# Side-chain swaps in a minibinder against a Variovorax acyl-CoA thioesterase

A phenylalanine on an accessible β-strand marked the binding site of this acyl-CoA thioesterase from Variovorax sp., offering a partner both a backbone to pair with and an aromatic ring to lean against. The partner was a 63-residue minibinder. All structures and binding outcomes here were computed predictions, not measurements.

Target sequence: MELVPKVIPMPKDCNVNGDIFGGWVMAHCDMAASVIPVRHARGRMATVAVNEFVFKQPVRLGDILSFYSKLLRIGRTSITVSVEVFAERAIAQGAYIKVTEATFTYVAIDDHGRPRPIPRD

Starting binder: MIRLRMLPDGRFRASLRGESITFSIDSEPGLTSEIEAVPDPEVRRQLRQEGYEAFAFLRRKFQ

Structure prediction before any mutation:
């Protein structure tokens, strides 16, 4: 598991009840997910699947979010990673709650957008 | 908890408490029809809120 960012949602990112919009969470998961594939692809890549998002707990205004990514599988042209998101609740100082899980699949591509092999050591 | 999953045919399914909606990012009216058909009003409200958020994100991502 690799910590990618810590992020604090802003009031503009939530609805009137203080719950953070799912789109905001998804966008940050997408960004966090791309870190590992960038290292392996050594070139252009494309997201080919948002395999699953599971919103386990609401994200609330005042939470401090930590995004962790992990390599799940590396194939000939594809890389699958998971993202786990933890929230530090304002009233539960020092306790982290897993609020979201996500899985993304990327493919290394050439200059024409066609799949290409991922370099191996 | 809401689950969002990409299907093999490229459509998406969002589910909550035994209800689900299935939509394509090419059709916002299709998404609306799926949401408004959800029987449970509280589940429908939550899927409405999050369904349009997911649609917007996925459309930008996959255009």
């Amino acid at each position: 598991m690799e910590l990618v960012p810590k992020v604090i949602p802003m009031p503009k990112d939530c609805n009137v009840n203080g719950d953070i919009f799912g789109g905001w969470v998804m966008a940050h998961c997408d960004m966090a997910a791309s870190v590992i594939p960038v290292r392996h692809a050594r070139g252009r890549m494309a997201t080919v699947a948002v395999n699953e998002f599971v919103f386990k707990q609401p994200v609330r205004l005042g939470d401090i979010l930590s995004f962790y990514s992990k390599l799940l599988r590396i194939g000939r042209t594809s890389i699958t990673v998971s993202v786990e998101v933890f929230a530090e609740r304002a009233i539960a100082q020092g306790a982290y709650i897993k609020v979201t899980e996500a899985t993304f699949t990327y493919v290394a591509i050439d200059d024409h957008g066609r799949p290409r092999p991922i370099p191996r050591d | 908890m809401i689950r969002l999953r990409m299907l093999p045919d490229g459509r998406f399914r969002a589910s909550l408490r035994g209800e689900s909606i299935t939509f394509s990012i090419d059709s916002e009216p299709g998404l609306t029809s799926e949401i408004e058909a959800v029987p449970d009003p509280e589940v429908r409200r939550q899927l409405r809120q999050e369904g349009y958020e997911a649609f917007a994100f996925l459309r930008r991502k996959f255009q």

The binder's first strand paired with the target strand from Asn51 to Phe55. Its second helix lay across target Phe21, Met26, Ala27 and Asp30, reaching Thr47, Ala49 and Val50. Each variant carried swaps in the binder and was compared with the incumbent, the best design so far, from which it was made.

## I2F + L4V + E53F + F57I

Binder Ile2 and Leu4 paired with target Phe55 and Phe53. On the binder's helix, Glu53 touched target Phe21, and Phe57 covered target Met26, Ala27 and Asp30. Where these swaps were made, predicted affinity fell sharply. No reliable pose emerged, so damage to the strand could not be separated from damage to the helix.

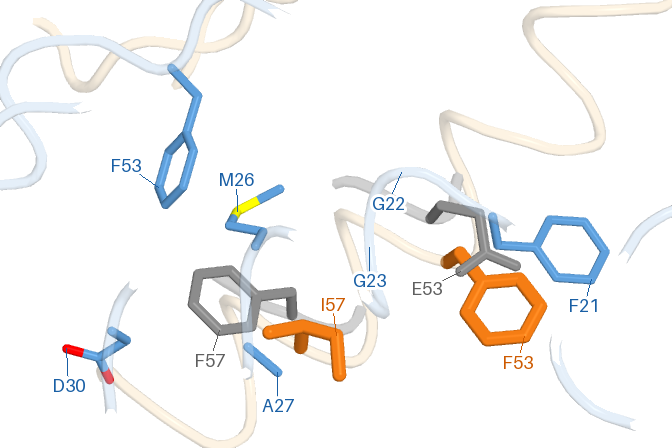
F57I and E53F near target Phe21, Met26 and Asp30, with old side chains gray, new ones orange and target residues blue. Each close-up shows one of several predicted models, with close polar atoms joined by dashes; some don't hold up in repeat predictions, and the text doesn't count them.

## R5M + F57H

Binder Arg5 formed a salt bridge with target Glu52, while binder Phe57 rested on the target helix. This variant's modelled affinity was far below the incumbent's, and its placement was uncertain. Removing a charge pair and making a buried ring more polar could each have contributed.

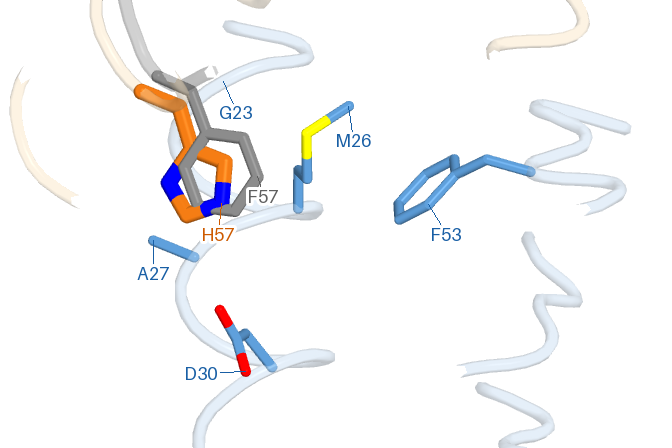
F57H beside target Met26, Ala27 and Asp30.

## R3N + M6Q + E50Q + E53K

Binder Arg3 bridged to target Glu52, and binder Met6 touched target Ala49. The binder's Glu50 and Glu53 lay by target Gly22 and Phe21, respectively. Once swapped, the binder was expected to grip more loosely than the incumbent. There was no dependable structure to explain why.

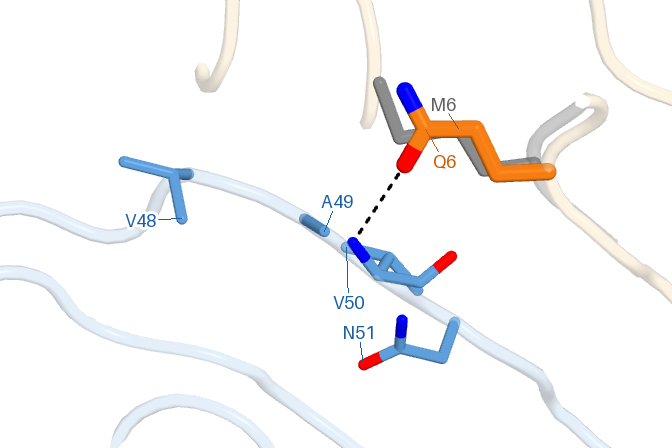
M6Q beside target Ala49, Val50 and Asn51.

## E50K

Binder Glu50, on the second helix, only grazed target Gly22. E50K was predicted to improve binding greatly, and the variant became the incumbent. The lysine lay against target Phe55, while binder Glu53 moved its hydrogen bond from the backbone of target Gly23 to Gly22. Lysine has a long hydrocarbon stem that can cover an aromatic ring, which plausibly helped, although the charge reversal may also have mattered.

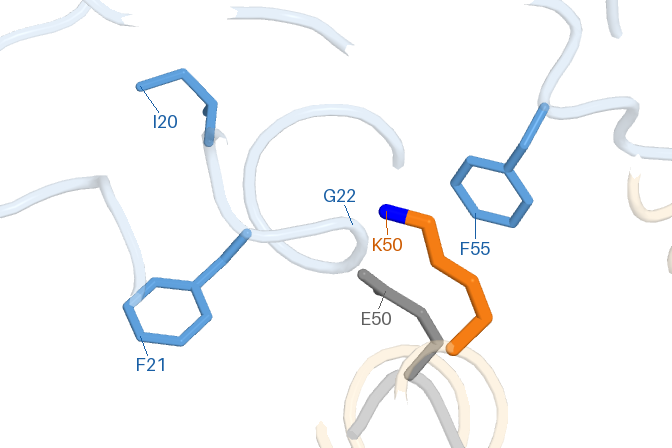
E50K near target Phe21, Gly22 and Phe55.

## M6Y

Binder Met6 touched target Ala49 and made backbone hydrogen bonds with target Val50 and Asn51. On evaluation, M6Y was predicted to bind more weakly than the incumbent. Tyrosine contacted target Ala49 and Asn51, but the backbone bond to Val50 disappeared and contacts along the binder's helix shifted. The rigid ring may have fitted this end of the strand poorly.

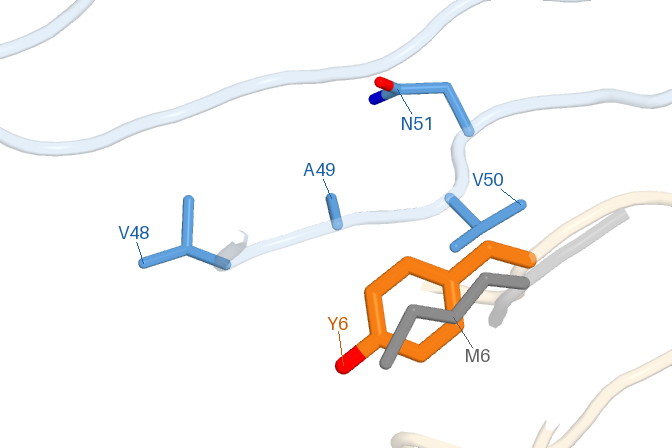
M6Y against target Val48 through Asn51.

## F62H

Binder Phe62, at the end of the second helix, covered target Thr47, Val48, Ala49 and Val50. Where histidine replaced it, computed affinity slipped. The new ring held no lasting contact with the target, suggesting that this largely nonpolar patch preferred a larger, more hydrophobic partner.

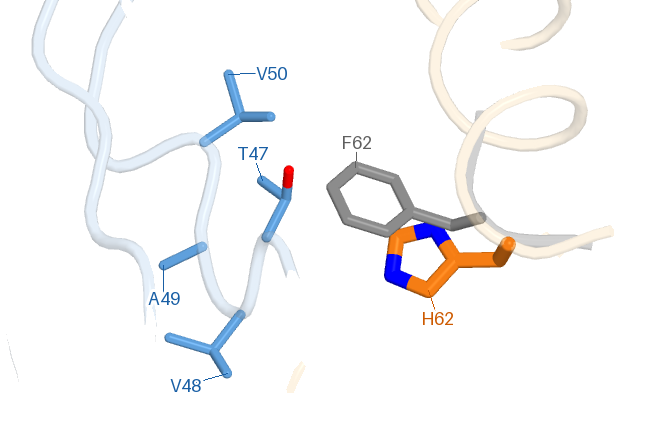
F62H beside target Thr47 through Val50.

## M6L + E19Q

Binder Met6 lay along target Ala49 to Asn51, whereas Glu19, on the binder's third strand, had no stable target contact. The variant's predicted affinity was higher than the incumbent's, and both swaps were carried forward. Leucine kept the backbone bond to target Asn51 and nestled against that residue, while binder Leu58 gained contact with target Val50. A compact aliphatic side chain may have suited the strand, but Gln19, though still off the interface, could have acted through the binder's charge or fold.

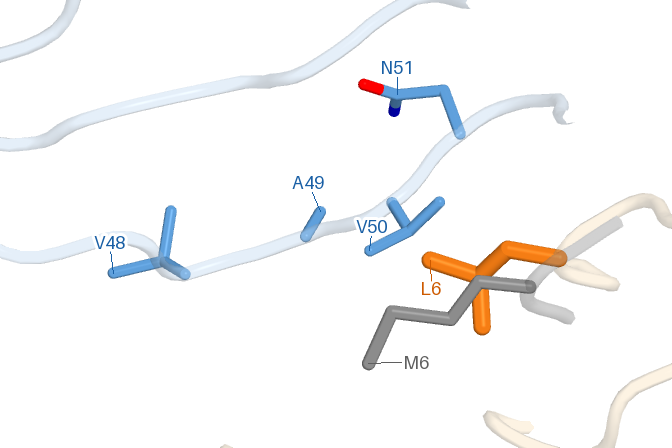
M6L alongside target Ala49, Val50 and Asn51.

## L4K + L6I + Q49N + F62M

Binder Leu4 and Leu6 paired with target Phe53 and Asn51. Binder Gln49 brushed target Asn15, and binder Phe62 covered the patch around target Ala49. With these swaps made, the modelled grip was much looser than the incumbent's. No trustworthy pose was found. Placing a charge beside target Phe53 was one possible cause among several.

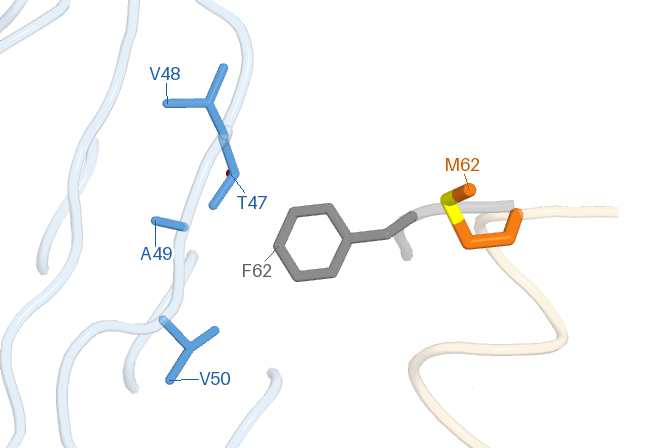
F62M near target Thr47 through Val50, with the variant laid onto the earlier design's pose.

## S33A

Ser33, in the binder's first helix, had no persistent contact with the target. S33A made essentially no difference to predicted binding, and the incumbent stayed. Alanine did not engage the target either, as suited a position remote from the interface.

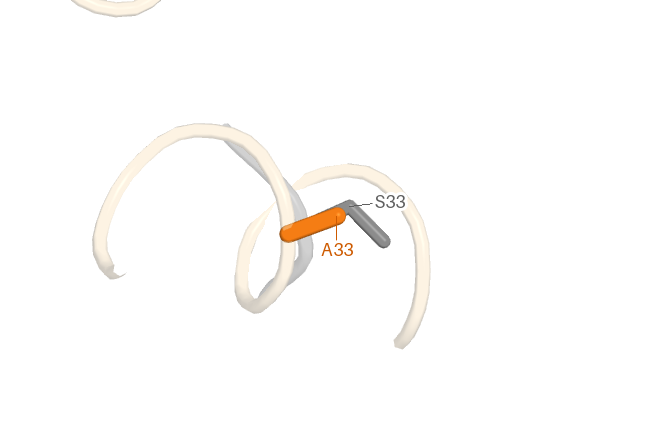
S33A, with no target residue close enough to be drawn.

## A54T + F62I

Binder Ala54 touched target Met26, and binder Phe62 spanned target Thr47 to Val50. When evaluated, this variant was predicted to bind far more weakly than the incumbent. Threonine still met target Met26, but isoleucine fell short of target Val50. Both the shorter reach and a hydroxyl in nonpolar surroundings may have been costly.

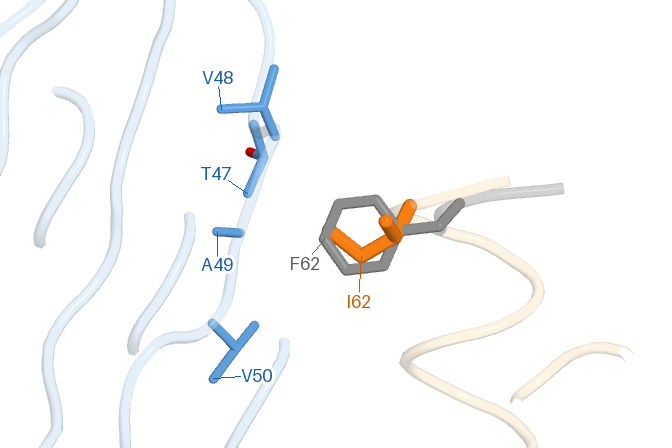
F62I over target Thr47 through Val50.

## F12H + L58V

Phe12, on the binder's second strand, skimmed target Val50, while binder Leu58 sat against target Met26 and Val50. Where both were swapped, expected affinity declined. Histidine remained marginal to the interface, and valine lost steady contact with the target. The shorter valine may have left a gap, though this pair did not isolate its effect.

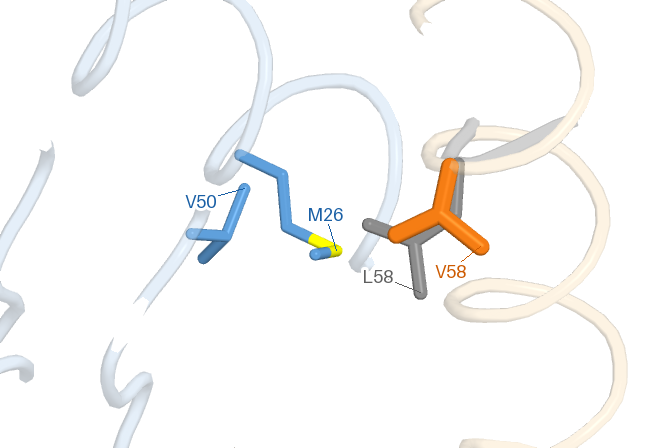
L58V near target Met26 and Val50.

## F62I

Binder Phe62, lying across target Thr47 to Val50, was now changed alone. The variant's computed affinity was lower than the incumbent's. Isoleucine again missed target Val50, and binder Glu53 and Leu58 lost some packing, so the ring's breadth seemed to matter as well as its hydrophobicity. The loss was milder than with A54T + F62I, implying that threonine had added a penalty there.

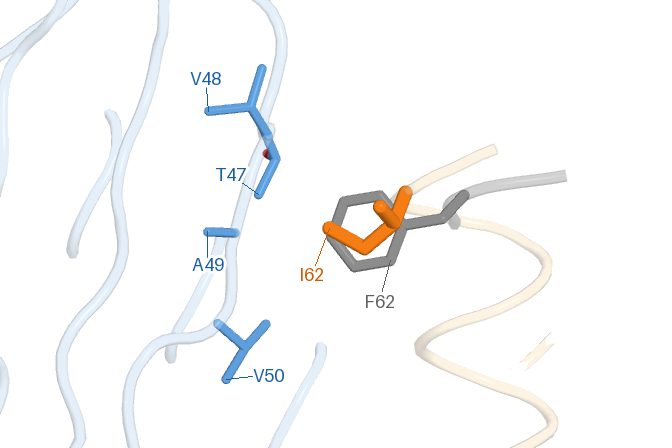
F62I beside target Thr47, Val48, Ala49 and Val50.

## K50Q + E53D + L58Y + F62Y

Along the binder's helix, Lys50 met target Phe55, Glu53 met target Phe21 and Gly22, and Leu58 and Phe62 shared target Val50. Once all four were replaced, the binder was predicted to hold far more loosely than the incumbent. Its Gln50, Asp53 and Tyr58 retained some contacts, but Tyr62 only skimmed the surface, and binder Leu6 came away from target Asn51. The added hydroxyls and bulk may have wedged this end of the interface open.

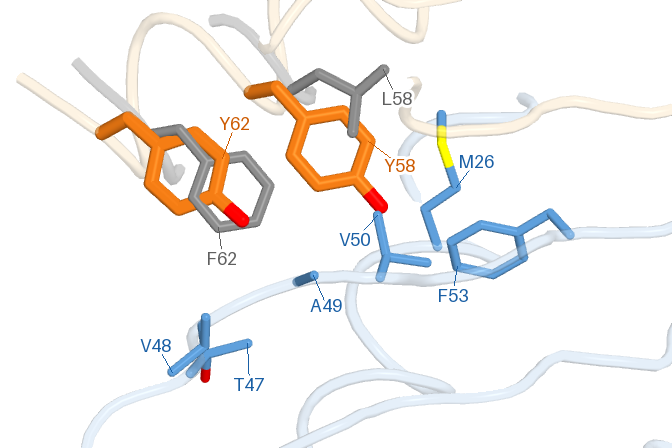
F62Y and L58Y near target Met26, Thr47 and Val50.

## I2Y + R3H + A54M + F57Y

Binder Ile2 paired with target Phe55, and binder Arg3 bridged to target Glu52. The binder's Ala54 and Phe57 both touched target Met26. Together, the swaps were predicted to impair binding severely. Histidine reduced the salt bridge to a hydrogen bond, yet methionine reached target Gly22, Phe53 and Phe55, and binder Tyr57 hydrogen-bonded to target Asp30. These contacts did not explain so large a loss, although crowding was possible.

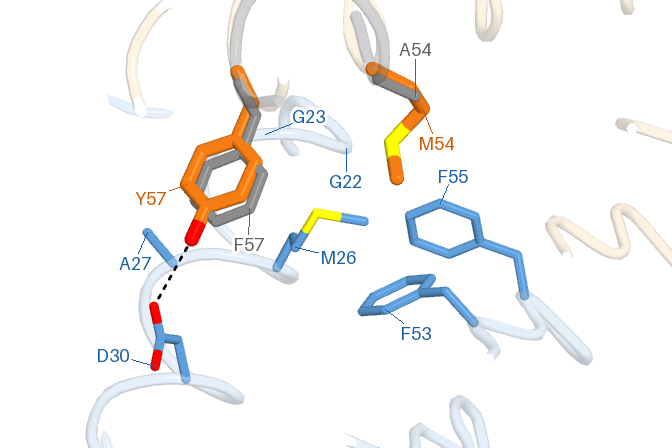
F57Y and A54M among target Met26, Asp30, Phe53 and Phe55.

## L6R + E53K + L58Y + F62I

Binder Leu6 paired with target Asn51, binder Glu53 bonded to the backbone of target Gly22, and binder Leu58 and Phe62 covered target Val50. Evaluation gave a binder with much weaker predicted binding than the incumbent. It could not be placed with confidence. F62I had been unfavorable alone, and the other swaps presumably deepened the loss.

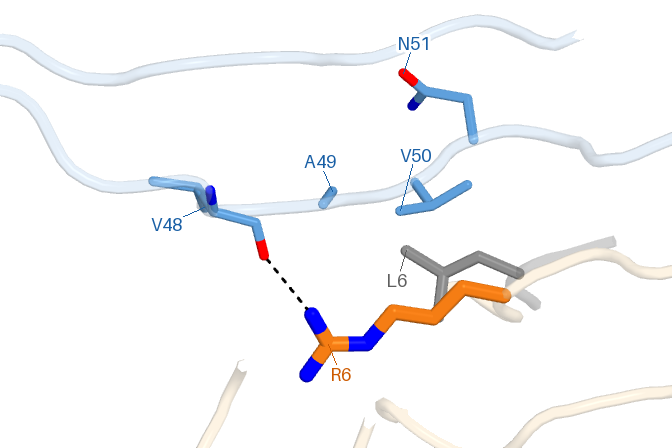
L6R beside target Val48 through Asn51.

## L58V

Binder Leu58, which touched target Met26 and Val50, was shortened on its own. Where valine stood in its place, modelled affinity dropped steeply. Valine held neither contact, suggesting that leucine's extra carbon was needed to reach the target. Valine's poorer fit to helices may have added to the cost. The contacts did not explain why F12H + L58V had suffered less.

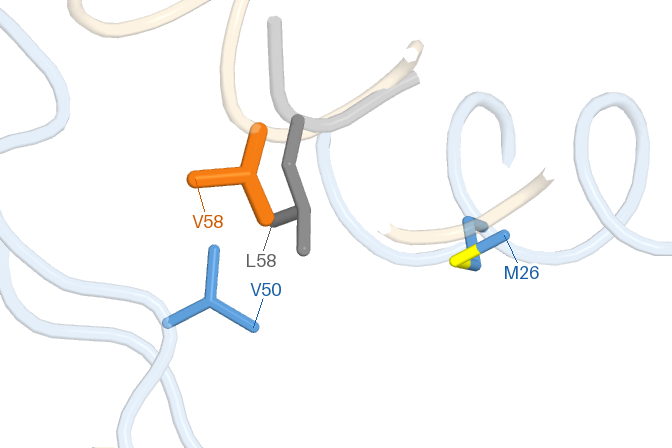
L58V facing target Met26 and Val50.

## R3N

Binder Arg3 lay against target Glu52 and Val54, forming a salt bridge with the glutamate. The variant's predicted affinity was lower than the incumbent's. Asparagine hydrogen-bonded to target Glu52 but lost both the charge pairing and the contact with target Val54. Arginine's charge and length therefore both appeared useful.

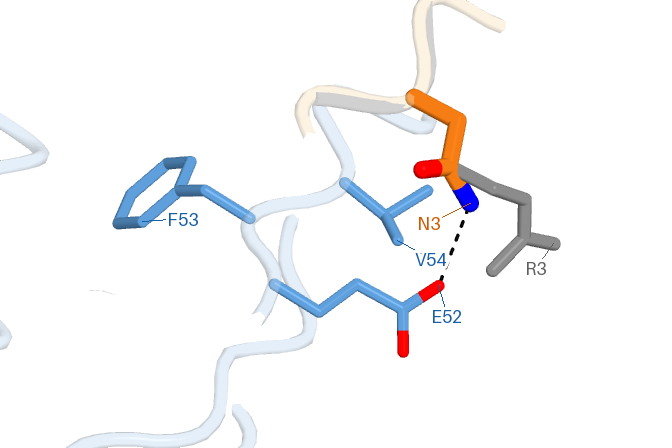
R3N beside target Glu52, Phe53 and Val54.

## M1E + L6Q + K50F + F57Y

Binder Met1 touched target Val54 and Lys56, while the binder's Leu6, Lys50 and Phe57 met target Asn51, Phe55 and Met26, respectively. After these swaps, the expected grip was looser than the incumbent's. Glutamate formed a salt bridge with target Lys56, glutamine bonded to the backbone of target Val50, and tyrosine bonded to target Asp30. Phenylalanine kept the contact with target Phe55, but binder Ile2 no longer rested on that ring. Polar groups must shed water to pair, and the new bonds may not have repaid that cost.

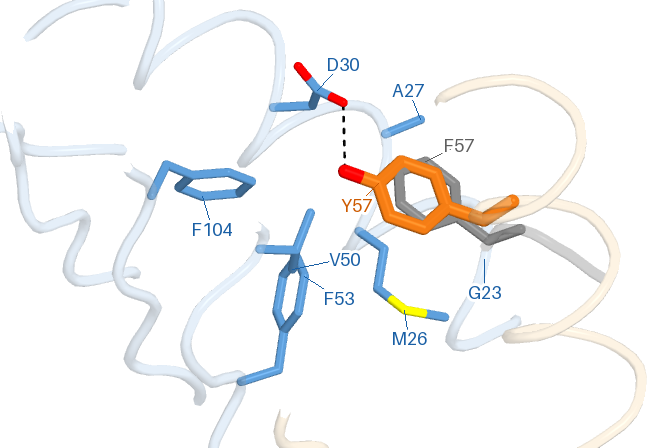
F57Y near target Met26, Ala27, Asp30 and Phe53.

## F12Y + A14L + T22I + A54V

Binder Ala54 touched target Met26, and binder Phe12 grazed target Val50. Ala14 and Thr22, on the binder's second and third strands, made no lasting target contact. This combination was predicted to improve binding, and it became the incumbent. Valine reached target Phe55 as well as Met26, while the other new residues gained no target contacts. A modest nonpolar enlargement may have filled spare room, but the strand swaps could also have firmed up the binder's fold, so no single swap earned the credit.

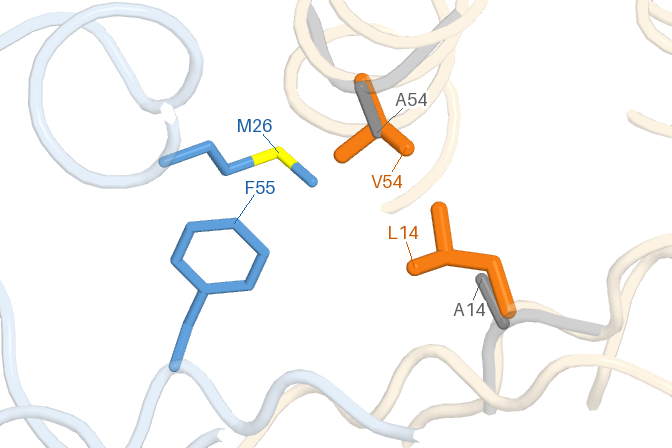
A54V and A14L, with target Met26 and Phe55.

## The resulting design

The best design overall carried M6L + F12Y + A14L + E19Q + T22I + E50K + A54V. It was predicted to bind far better than the starting binder, and its interface was modelled with confidence.

Final binder: MIRLRLLPDGRYRLSLRGQSIIFSIDSEPGLTSEIEAVPDPEVRRQLRQKGYEVFAFLRRKFQ

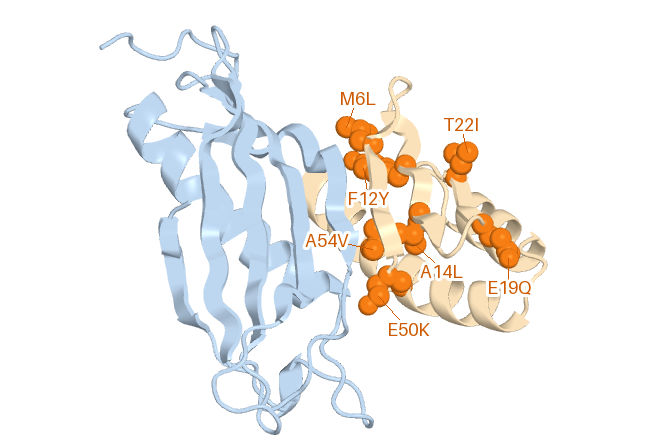
The whole final complex, with the target pale blue, the binder pale orange and side chains that differ from the start as orange spheres.

## What this target wanted from a binder

The predictions favored a paired strand beside a closely fitted, mostly nonpolar helix. On the strand, binder Ile2, Leu4 and Leu6 made backbone hydrogen bonds with target Phe55, Phe53 and Asn51 and laid aliphatic side chains against them. Binder Arg3 and Arg5 supplied positive charge to target Glu52, although only Arg3 was tested alone.

On the binder's helix, the predictions favored lysine over glutamate at position 50, next to target Phe55, and a small nonpolar residue at 54, next to target Met26. They called for leucine's reach at binder position 58 and phenylalanine's broad ring at 62, over target Thr47 to Val50. Binder Glu53 and Phe57 were replaced only in losing combinations, so the case for keeping them was less direct. Binder Lys61, bridged to target Asp30, was never varied.

The changes to avoid in the binder, by these predictions, were a short neutral residue at position 3, tyrosine at 6, a shorter side chain at 58, and a smaller or more polar one at 62. Extra hydrogen bonds did not guarantee better predicted binding, and the favored designs kept both the strand pairing and the hydrophobic cover at the end of the helix.